Target, an Actinomycetes Activator of Hsp90 ATPase homologue 1/2-like C-terminal domain-containing protein: MGFPDRIERTVELAQPPATVCTADGLSAWFGDEAEIDLRPGGLGRVAWIGDRSAEIRVARVEEPAVFGFTWQVDGMPEDDPRRTYVEFTLHARDGGTRLTVVESGFAQLPDGQYPATYRSHLEGWARELDELAASLDGS

Starting binder, a 115-residue nanobody (VHH): EVQLVESGGGLVQTGDSLRLSCAASGSTSDIKIVAWFRQAPGKQRELVARVKIGGPPRYADFAKVRFTISRDTAKQTVYLQMSSLRPEDTAVYYCAVGKKYNQYWGQGTQVTVSS

This is the structural model for those sequences.
């Protein structure tokens, strides 16, 4: 089962890290609706219309440069303890930001769940980050 | 609680336009996102268009050029303007809203596009 354990995607943003990766920034762009207690041990929720919401557990914060959290993987039983880890890393770039998102832990998923879940998250991050970049480029 | 009622569907010809309406009632304050979905017989429900309050609309690829989502907050109504309709657009169209991590759905309105 040589499935990849992680997804990585980088996007260039026209706004500084503090616009993107603060409690207010994340609430503005992350998902369709988001509320996050942005501190280690904090809880949050992110929702997408047409899908169920995700509860997140904040693990790492070096605001506005690093934000790390875990969440339960879609399609697993509600009480399943398996979670993936997501980390946002932001580097300031002359008034803008290079944002890298890494999600890891997919190798723990059962073979029957892995292909659909990995593809869903891969496509989801691509869409989410492209929409964010587009929203920050426009006036 | 939010109640949604879609209207404006019907039978049309290839190339026609239609405007779907979704009237929202009940506790409509704090709606965060509005959307249209569709479901053709034997297929999975799919997103057509969505817009976060205060943000730009986003569209599925098939809808990007031909469809426009809009909202009239004074009337608490969400619209889907559809143009250049094709037989593959035949589906039940559903309005949906998101509020405080809950989702509310209409019963749907049928759109049938004949060749």
């Amino acid at each position: 089962m040589g499935f990849p354990d992680r997804i990585e995607r980088t996007v260039e943003l026209a706004q500084p890290p503090a616009t993107v990766c603060t409690a207010d920034g994340l609430s503005a762009w992350f998902g369709d609706e988001a509320e996050i207690d942005l501190r280690p041990g904090g809880l949050g929720r992110v929702a997408w219309i047409g899908d169920r919401s995700a509860e997140i557990r904040v693990a790492r914060v070096e605001e506005p440069a690093v934000f790390g959290f875990t969440w339960q993987v879609d399609g697993m039983p509600e009480d399943d303890p398996r979670r993936t880890y997501v980390e946002f890393t932001l580097h300031a770039r002359d008034g803008g930001t290079r944002l890298t998102v890494v999600e890891s832990g997919f190798a723990q998923l059962p073979d029957g769940q892995y292909p659909a879940t990995y593809r869903s998250h891969l496509e989801g991050w691509a869409r989410e980050l492209d929409e964010l970049a587009a929203s920050l480029d426009g006036s | 609680e939010v109640q949604l009622v879609e209207s404006g569907g019907g039978l049309v010809q290839t190339g026609d336009s239609l405007r779907l309406s979704c009237a929202a009632s009940g506790s409509t304050s704090d709606i965060k996102i509005v959307a249209w979905f569709r479901q053709a017989p034997g297929k999975q429900r799919e997103l057509v268009a969505r817009v976060k309050i205060g943000g730009p609309p986003r569209y599925a690829d098939f809808a990007k050029v031909r469809f426009t989502i809009s909202r009239d907050t004074a009337k608490q109504t969400v619209y889907l303007q559809m143009s250049s309709l094709r037989p593959e657009d035949t589906a039940v169209y559903y309005c949906a809203v998101g509020k405080k991590y809950n989702q509310y759905w209409g019963q749907g309105t049928q759109v049938t596009v004949s060749s």

The site centred on the target's Trp48–Asp51 loop, which carried the hydrophobic Ile49, and an acidic strand running from Asp32 to Glu35. Target Arg45 and Ala47 lay on another strand, with helical Ala28, Arg127 and Glu131 nearby. Numbering is sequential along each chain and follows no antibody scheme. All structures and binding changes were computed predictions, not measurements.

The first candidate was G98L, at a CDR3 glycine that only grazed target Ile49. The variant's affinity was estimated to be close to that of the running best, the starting design, so the edit was not kept. Leu98 packed against target Asp32, Ala47 and Ile49, but binder Arg50 lost its salt bridge to target Glu131, and binder Lys52 lost contact with target Gly31 and Asp32. The gains and losses may have cancelled.

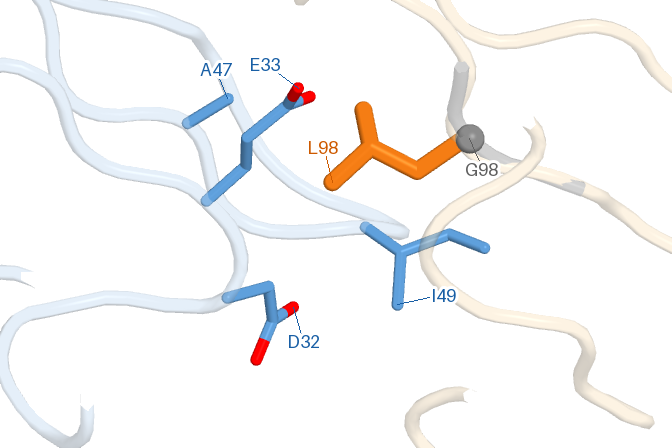
G98L, with the old residue in gray, the new one in orange and target Asp32, Glu33, Ala47 and Ile49 in blue. Throughout, dashed lines are the polar contacts of just the one model drawn; the text counts only contacts that most of the models share.

A35V+R50H+K99Y+Y101V spanned all three CDRs. Binder Ala35 and Arg50 had rested on target Ile49, with Arg50 also forming salt bridges to target Asp32 and Glu131. Lys99 had brushed target Glu33, while Tyr101 lay across both strands. When these edits were applied, contact with the target was predicted to weaken sharply. No reliable pose emerged, leaving the cause open, although histidine would be a short, mostly neutral substitute for a bridging arginine.

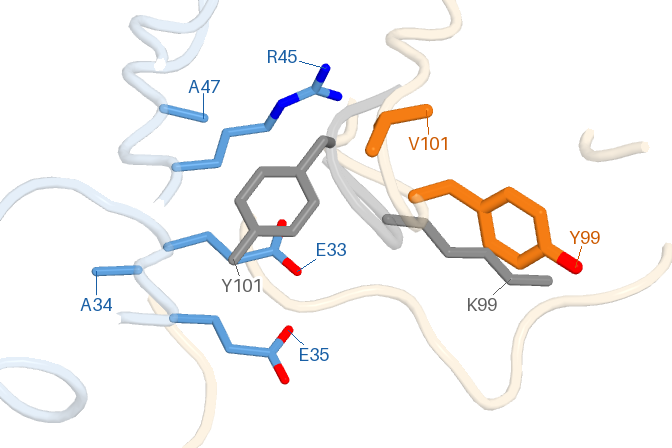
Y101V and K99Y, laid onto the earlier pose, beside target Glu33, Glu35, Arg45 and Ala47.

K52F replaced a CDR2 lysine that hydrogen-bonded to the backbone of target Ala28 and Gly31 and leaned on Asp32. On assessment, the binder was predicted to underperform the running best by a wide margin. It could not be placed with confidence. Phenylalanine's side chain cannot donate hydrogen bonds to backbone carbonyls, which was a plausible cause.

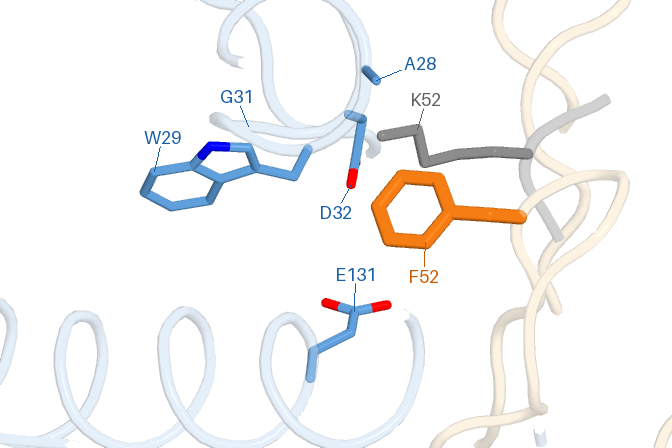
K52F beside target Ala28, Trp29, Gly31 and Asp32.

A35T altered the CDR1 alanine that sat against target Ile49. This variant's affinity was estimated to be far lower than that of the running best. Thr35 still touched Ile49, but binder Ala96 no longer did, and other contacts were gained and lost around the site. A branched, polar side chain may have crowded the hydrophobic packing, though the contacts hardly explained so large a drop.

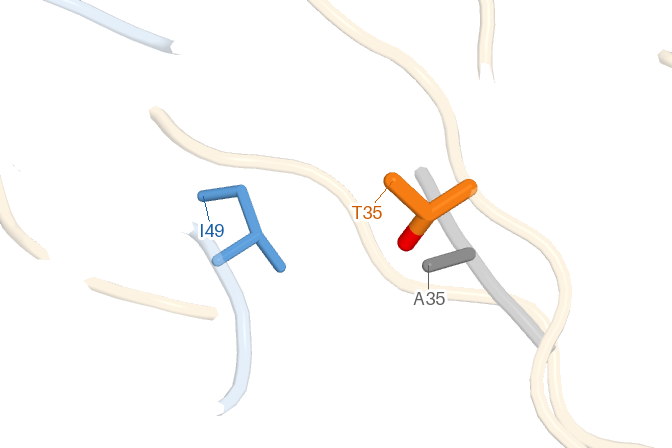
A35T beside target Ile49.

R58W+K99N+K100Y+Q103R changed CDR2 and CDR3. Binder Arg58 had hydrogen-bonded to the backbone of target Glu131, and Gln103 to that of target Trp48, Gly50 and Asp51. Lys99 had grazed target Glu33, which Lys100 held through its own backbone. With these edits, binding was expected to weaken greatly. There was no dependable pose, so the bulkier replacements could be suspected only as a group.

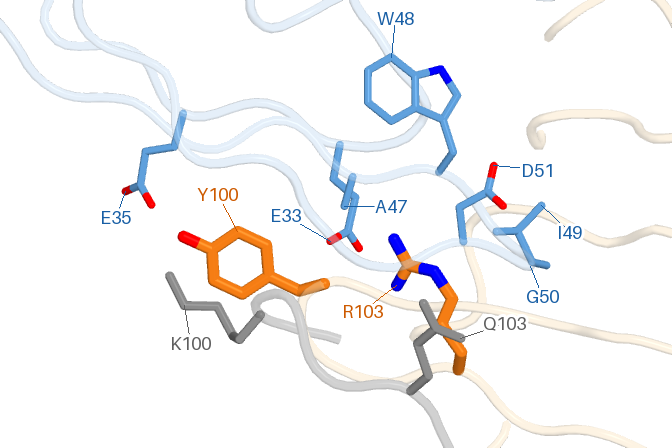
Q103R and K100Y beside target Glu33, Glu35 and the Trp48–Asp51 loop.

R50A+R58E+V97I+K99E replaced both CDR2 arginines that met target Glu131, along with CDR3 residues that skimmed target Ile49 and Glu33. The binder was predicted to underperform the running best. Ala50 made no lasting contact, and Glu58 formed a salt bridge with target Arg127 but sat near the like-charged Glu131. Removing positive charge opposite an acidic surface probably hurt, despite a new salt bridge from binder Lys100 to target Glu35.

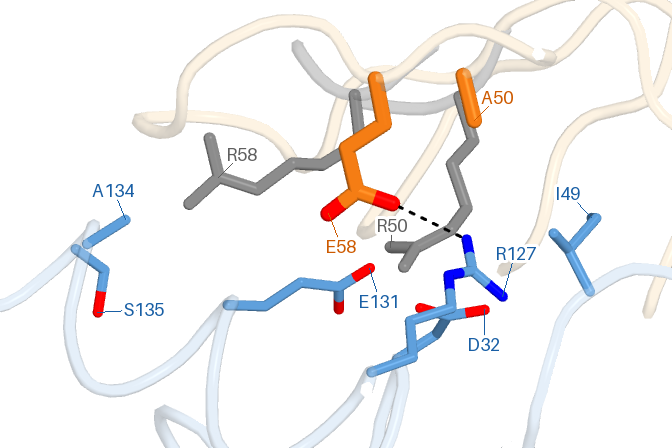
R58E and R50A beside target Asp32, Ile49, Arg127 and Glu131.

V97W+G98V+Y101N+Q103A lay entirely in CDR3, where Val97 and Gly98 had brushed target Ile49, Tyr101 had covered the strands and Gln103 had held the loop backbone. The variant's estimated affinity was lower than that of the running best. The pose shifted, with Trp97 and Ala103 making no stable contact and Val98 and Asn101 only grazing the target. Shortening two well-connected side chains together likely loosened the loop's hold.

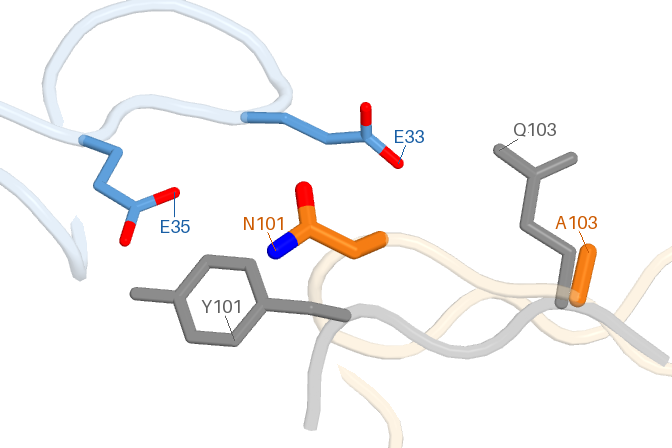
Y101N and Q103A near target Glu33 and Glu35, with the old binder laid onto the new pose.

Q103W changed only the CDR3 glutamine that bonded to the target loop's backbone and rested on Ile49. Once it was applied, contact with the target was predicted to weaken. Trp103 packed against target Ala47, Trp48 and Ile49 and kept the bond to Asp51, but lost those to Trp48 and Gly50. Binder Ala96 also left target Ile49. Added bulk apparently did not repay these losses.

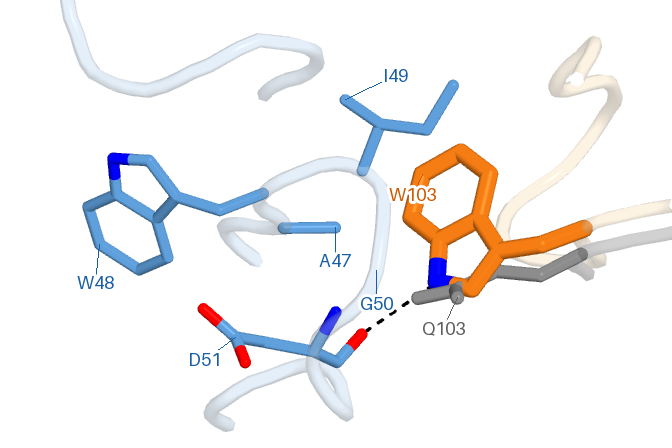
Q103W beside target Ala47 and the Trp48–Asp51 loop.

K52Y returned to the CDR2 lysine that reached the backbone of target Ala28 and Gly31. When assessed, the binder fell far short of the running best in predicted binding. Tyr52 still lay against target Asp32 but made neither hydrogen bond. Together with K52F, this suggested that a flexible, positively charged donor suited this spot better than a ring.

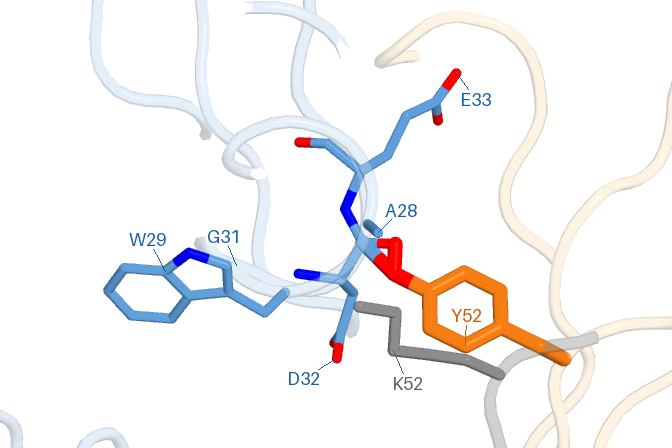
K52Y beside target Ala28, Trp29, Gly31 and Asp32.

G98S+K99W+Y101H+Q103Y altered CDR3's light contacts with target Ile49 and Glu33, as well as Tyr101 on the target's strands and Gln103 on its loop. Affinity was estimated to be far below that of the running best. No trustworthy pose resulted, so no single edit could be blamed. The starting design remained the running best.

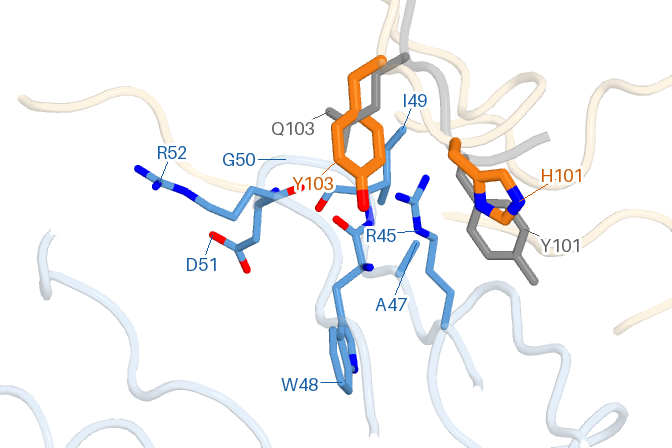
Y101H and Q103Y, laid onto the earlier pose, beside target Arg45, Ala47, Ile49 and Asp51.

Y101F removed the hydroxyl from the CDR3 tyrosine, which had packed against target Glu33, Arg45 and Ala47 and bonded to the backbone of Glu35. With this edit, contact was predicted to strengthen, and the candidate became the running best. Phe101 gave up that bond but kept the other contacts, including its backbone bond to target Glu33, and added packing against Ala34, Glu35 and Val46. Without a hydroxyl to accommodate, the ring probably settled more fully across the strands.

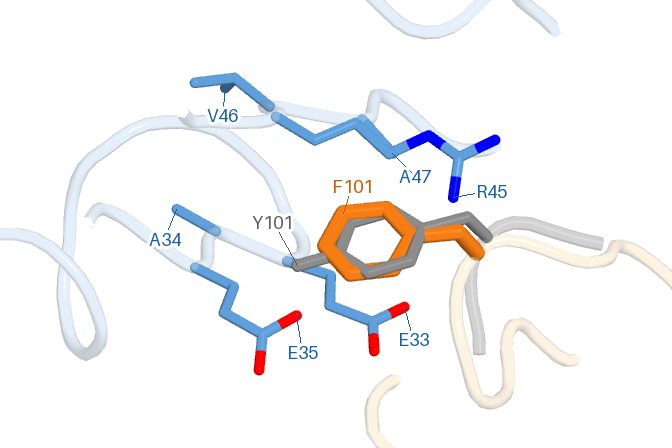
Y101F beside target Glu33–Glu35 and Arg45–Ala47.

I33A+G98L+K100N+Q103N was built on the Phe101 design. In CDR1, Ile33 had lain against target Asp32 and Ile49. In CDR3, Gly98 had grazed target Ile49, the Lys100 backbone had bonded to target Glu33, and Gln103 had held the loop. The binder was predicted to outperform the running best, and all four edits were carried forward. Ala33 and Asn100 preserved the old contacts, Leu98 packed against target Asp32, Ala47 and Ile49, and Asn103 bonded to the backbone of target Gly50 and Asp51. Since G98L alone had been neutral in the starting design, the smaller Ala33 may have made room for it, but no candidate isolated that pairing.

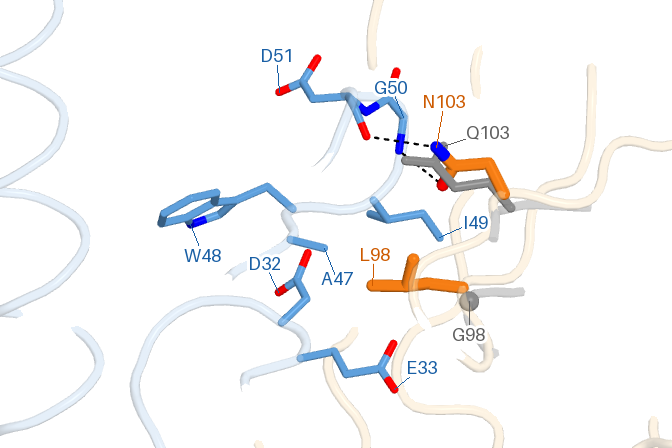
Q103N and G98L beside target Asp32, Ala47, Ile49, Gly50 and Asp51.

R50G+R58S+A96L+N103K removed the CDR2 arginines, both then salt-bridged to target Glu131, and Arg50 to Asp32 as well. In CDR3, Ala96 had touched target Ile49 and Asn103 had bonded to target Gly50 and Asp51. The variant's affinity was estimated to be much lower than that of the running best. Gly50 and Ser58 of the binder made little or no contact, Leu96 stayed on target Ile49, and Lys103 bonded instead to the backbone of target Trp48 and Ile49. Binder Trp105 left target Gly50. The lost salt bridges were a likely contributor.

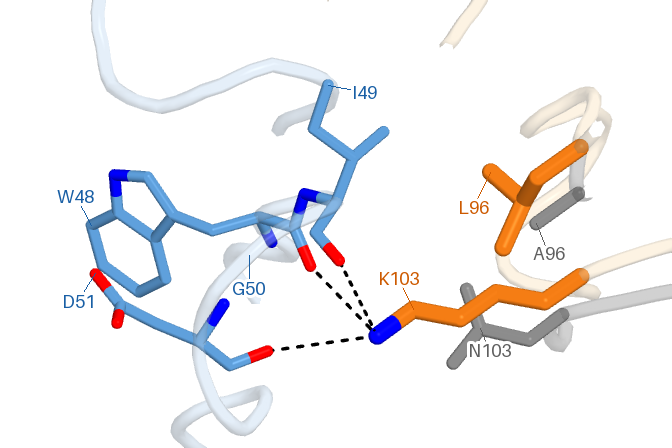
N103K and A96L beside target Trp48, Ile49, Gly50 and Asp51.

K32R+I53V+P56G+N102Q changed a CDR1 lysine that leaned on target Glu33, plus CDR2 and CDR3 residues with no lasting target contact. When these edits were applied, binding was expected to strengthen, and this became the running best. Arg32 stayed on target Glu33 and added a hydrogen bond to the backbone of Ser27, while binder Lys52 lost its bond to target Ala28. Val53 and Gly56 brushed target Ala28 and Glu131, respectively, and Gln102 remained unengaged. Arginine's longer reach may have helped, although its share could not be separated.

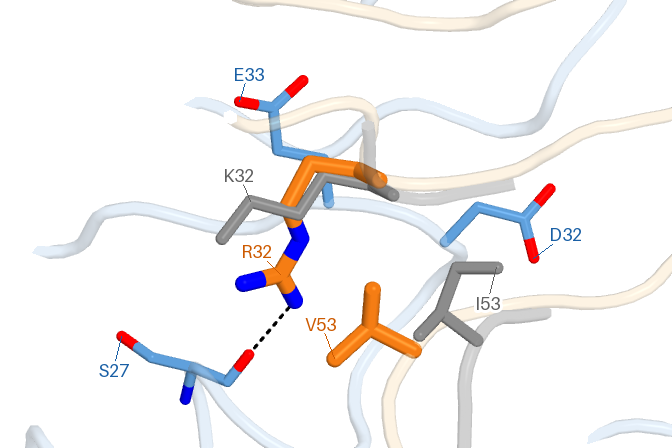
K32R and I53V with target Ser27, Asp32 and Glu33.

D30N+R32K+G56I+F101Y involved all three CDRs. Binder Asp30 had made no stable contact, Arg32 had met target Ser27 and Glu33, Gly56 had skimmed target Glu131, and Phe101 had covered both strands and target Ser53. The binder was predicted to underperform the running best, and the edits were dropped. Lys32 lacked the bond to target Ser27, and neither Asn30 nor Ile56 engaged. Tyr101 regained the bond to the target's Glu35 backbone but lost packing against Glu35, Ala47 and Ser53. This fitted the earlier preference for phenylalanine, though the other edits may have contributed.

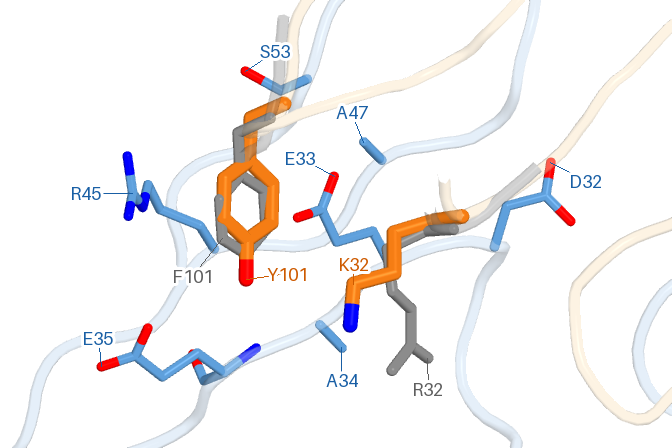
F101Y and R32K beside target Glu33, Glu35, Arg45, Ala47 and Ser53.

The best design overall carried K32R+I33A+I53V+P56G+G98L+K100N+Y101F+N102Q+Q103N. It had a confidently modelled interface and was predicted to bind far better than the start.

Final sequence: EVQLVESGGGLVQTGDSLRLSCAASGSTSDIRAVAWFRQAPGKQRELVARVKVGGGPRYADFAKVRFTISRDTAKQTVYLQMSSLRPEDTAVYYCAVLKNFQNYWGQGTQVTVSS

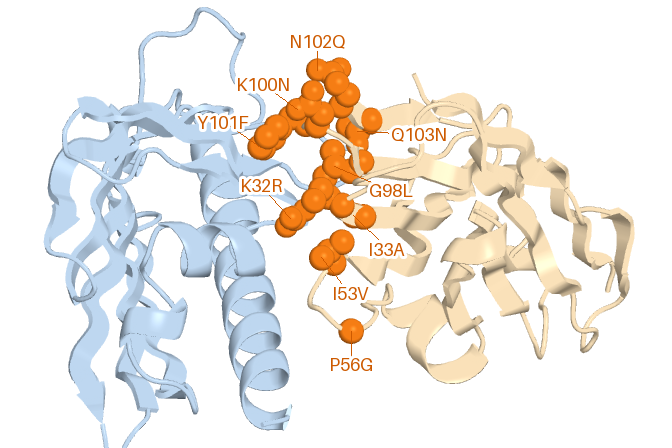
The final complex, with the target in pale blue, the binder in pale orange and side chains that differ from the start as orange spheres.

The predictions favored a binder that surrounded target Ile49 with compact hydrophobic side chains, here Ala33, Ala35, Ala96 and Leu98, backed by framework Phe37 and by Trp105 on target Gly50. Across the target's strands they favored a plain aromatic ring at binder position 101, the only gain traced to a single edit. The target's acidic residues and exposed backbone were best matched by positively charged donors: binder Arg50 for target Asp32 and Glu131, Lys52 for the backbone around target Gly31, and possibly Arg32 for target Ser27. An amide at binder position 103 suited the target loop's backbone, while position 100 bonded through its own backbone as either lysine or asparagine.

The single edits argued against aromatic rings at binder position 52, threonine at 35 and tryptophan at 103. With less certainty, because they came only in combinations, the predictions also disfavored replacing binder Arg50 or Arg58 and putting valine, asparagine or histidine at 101.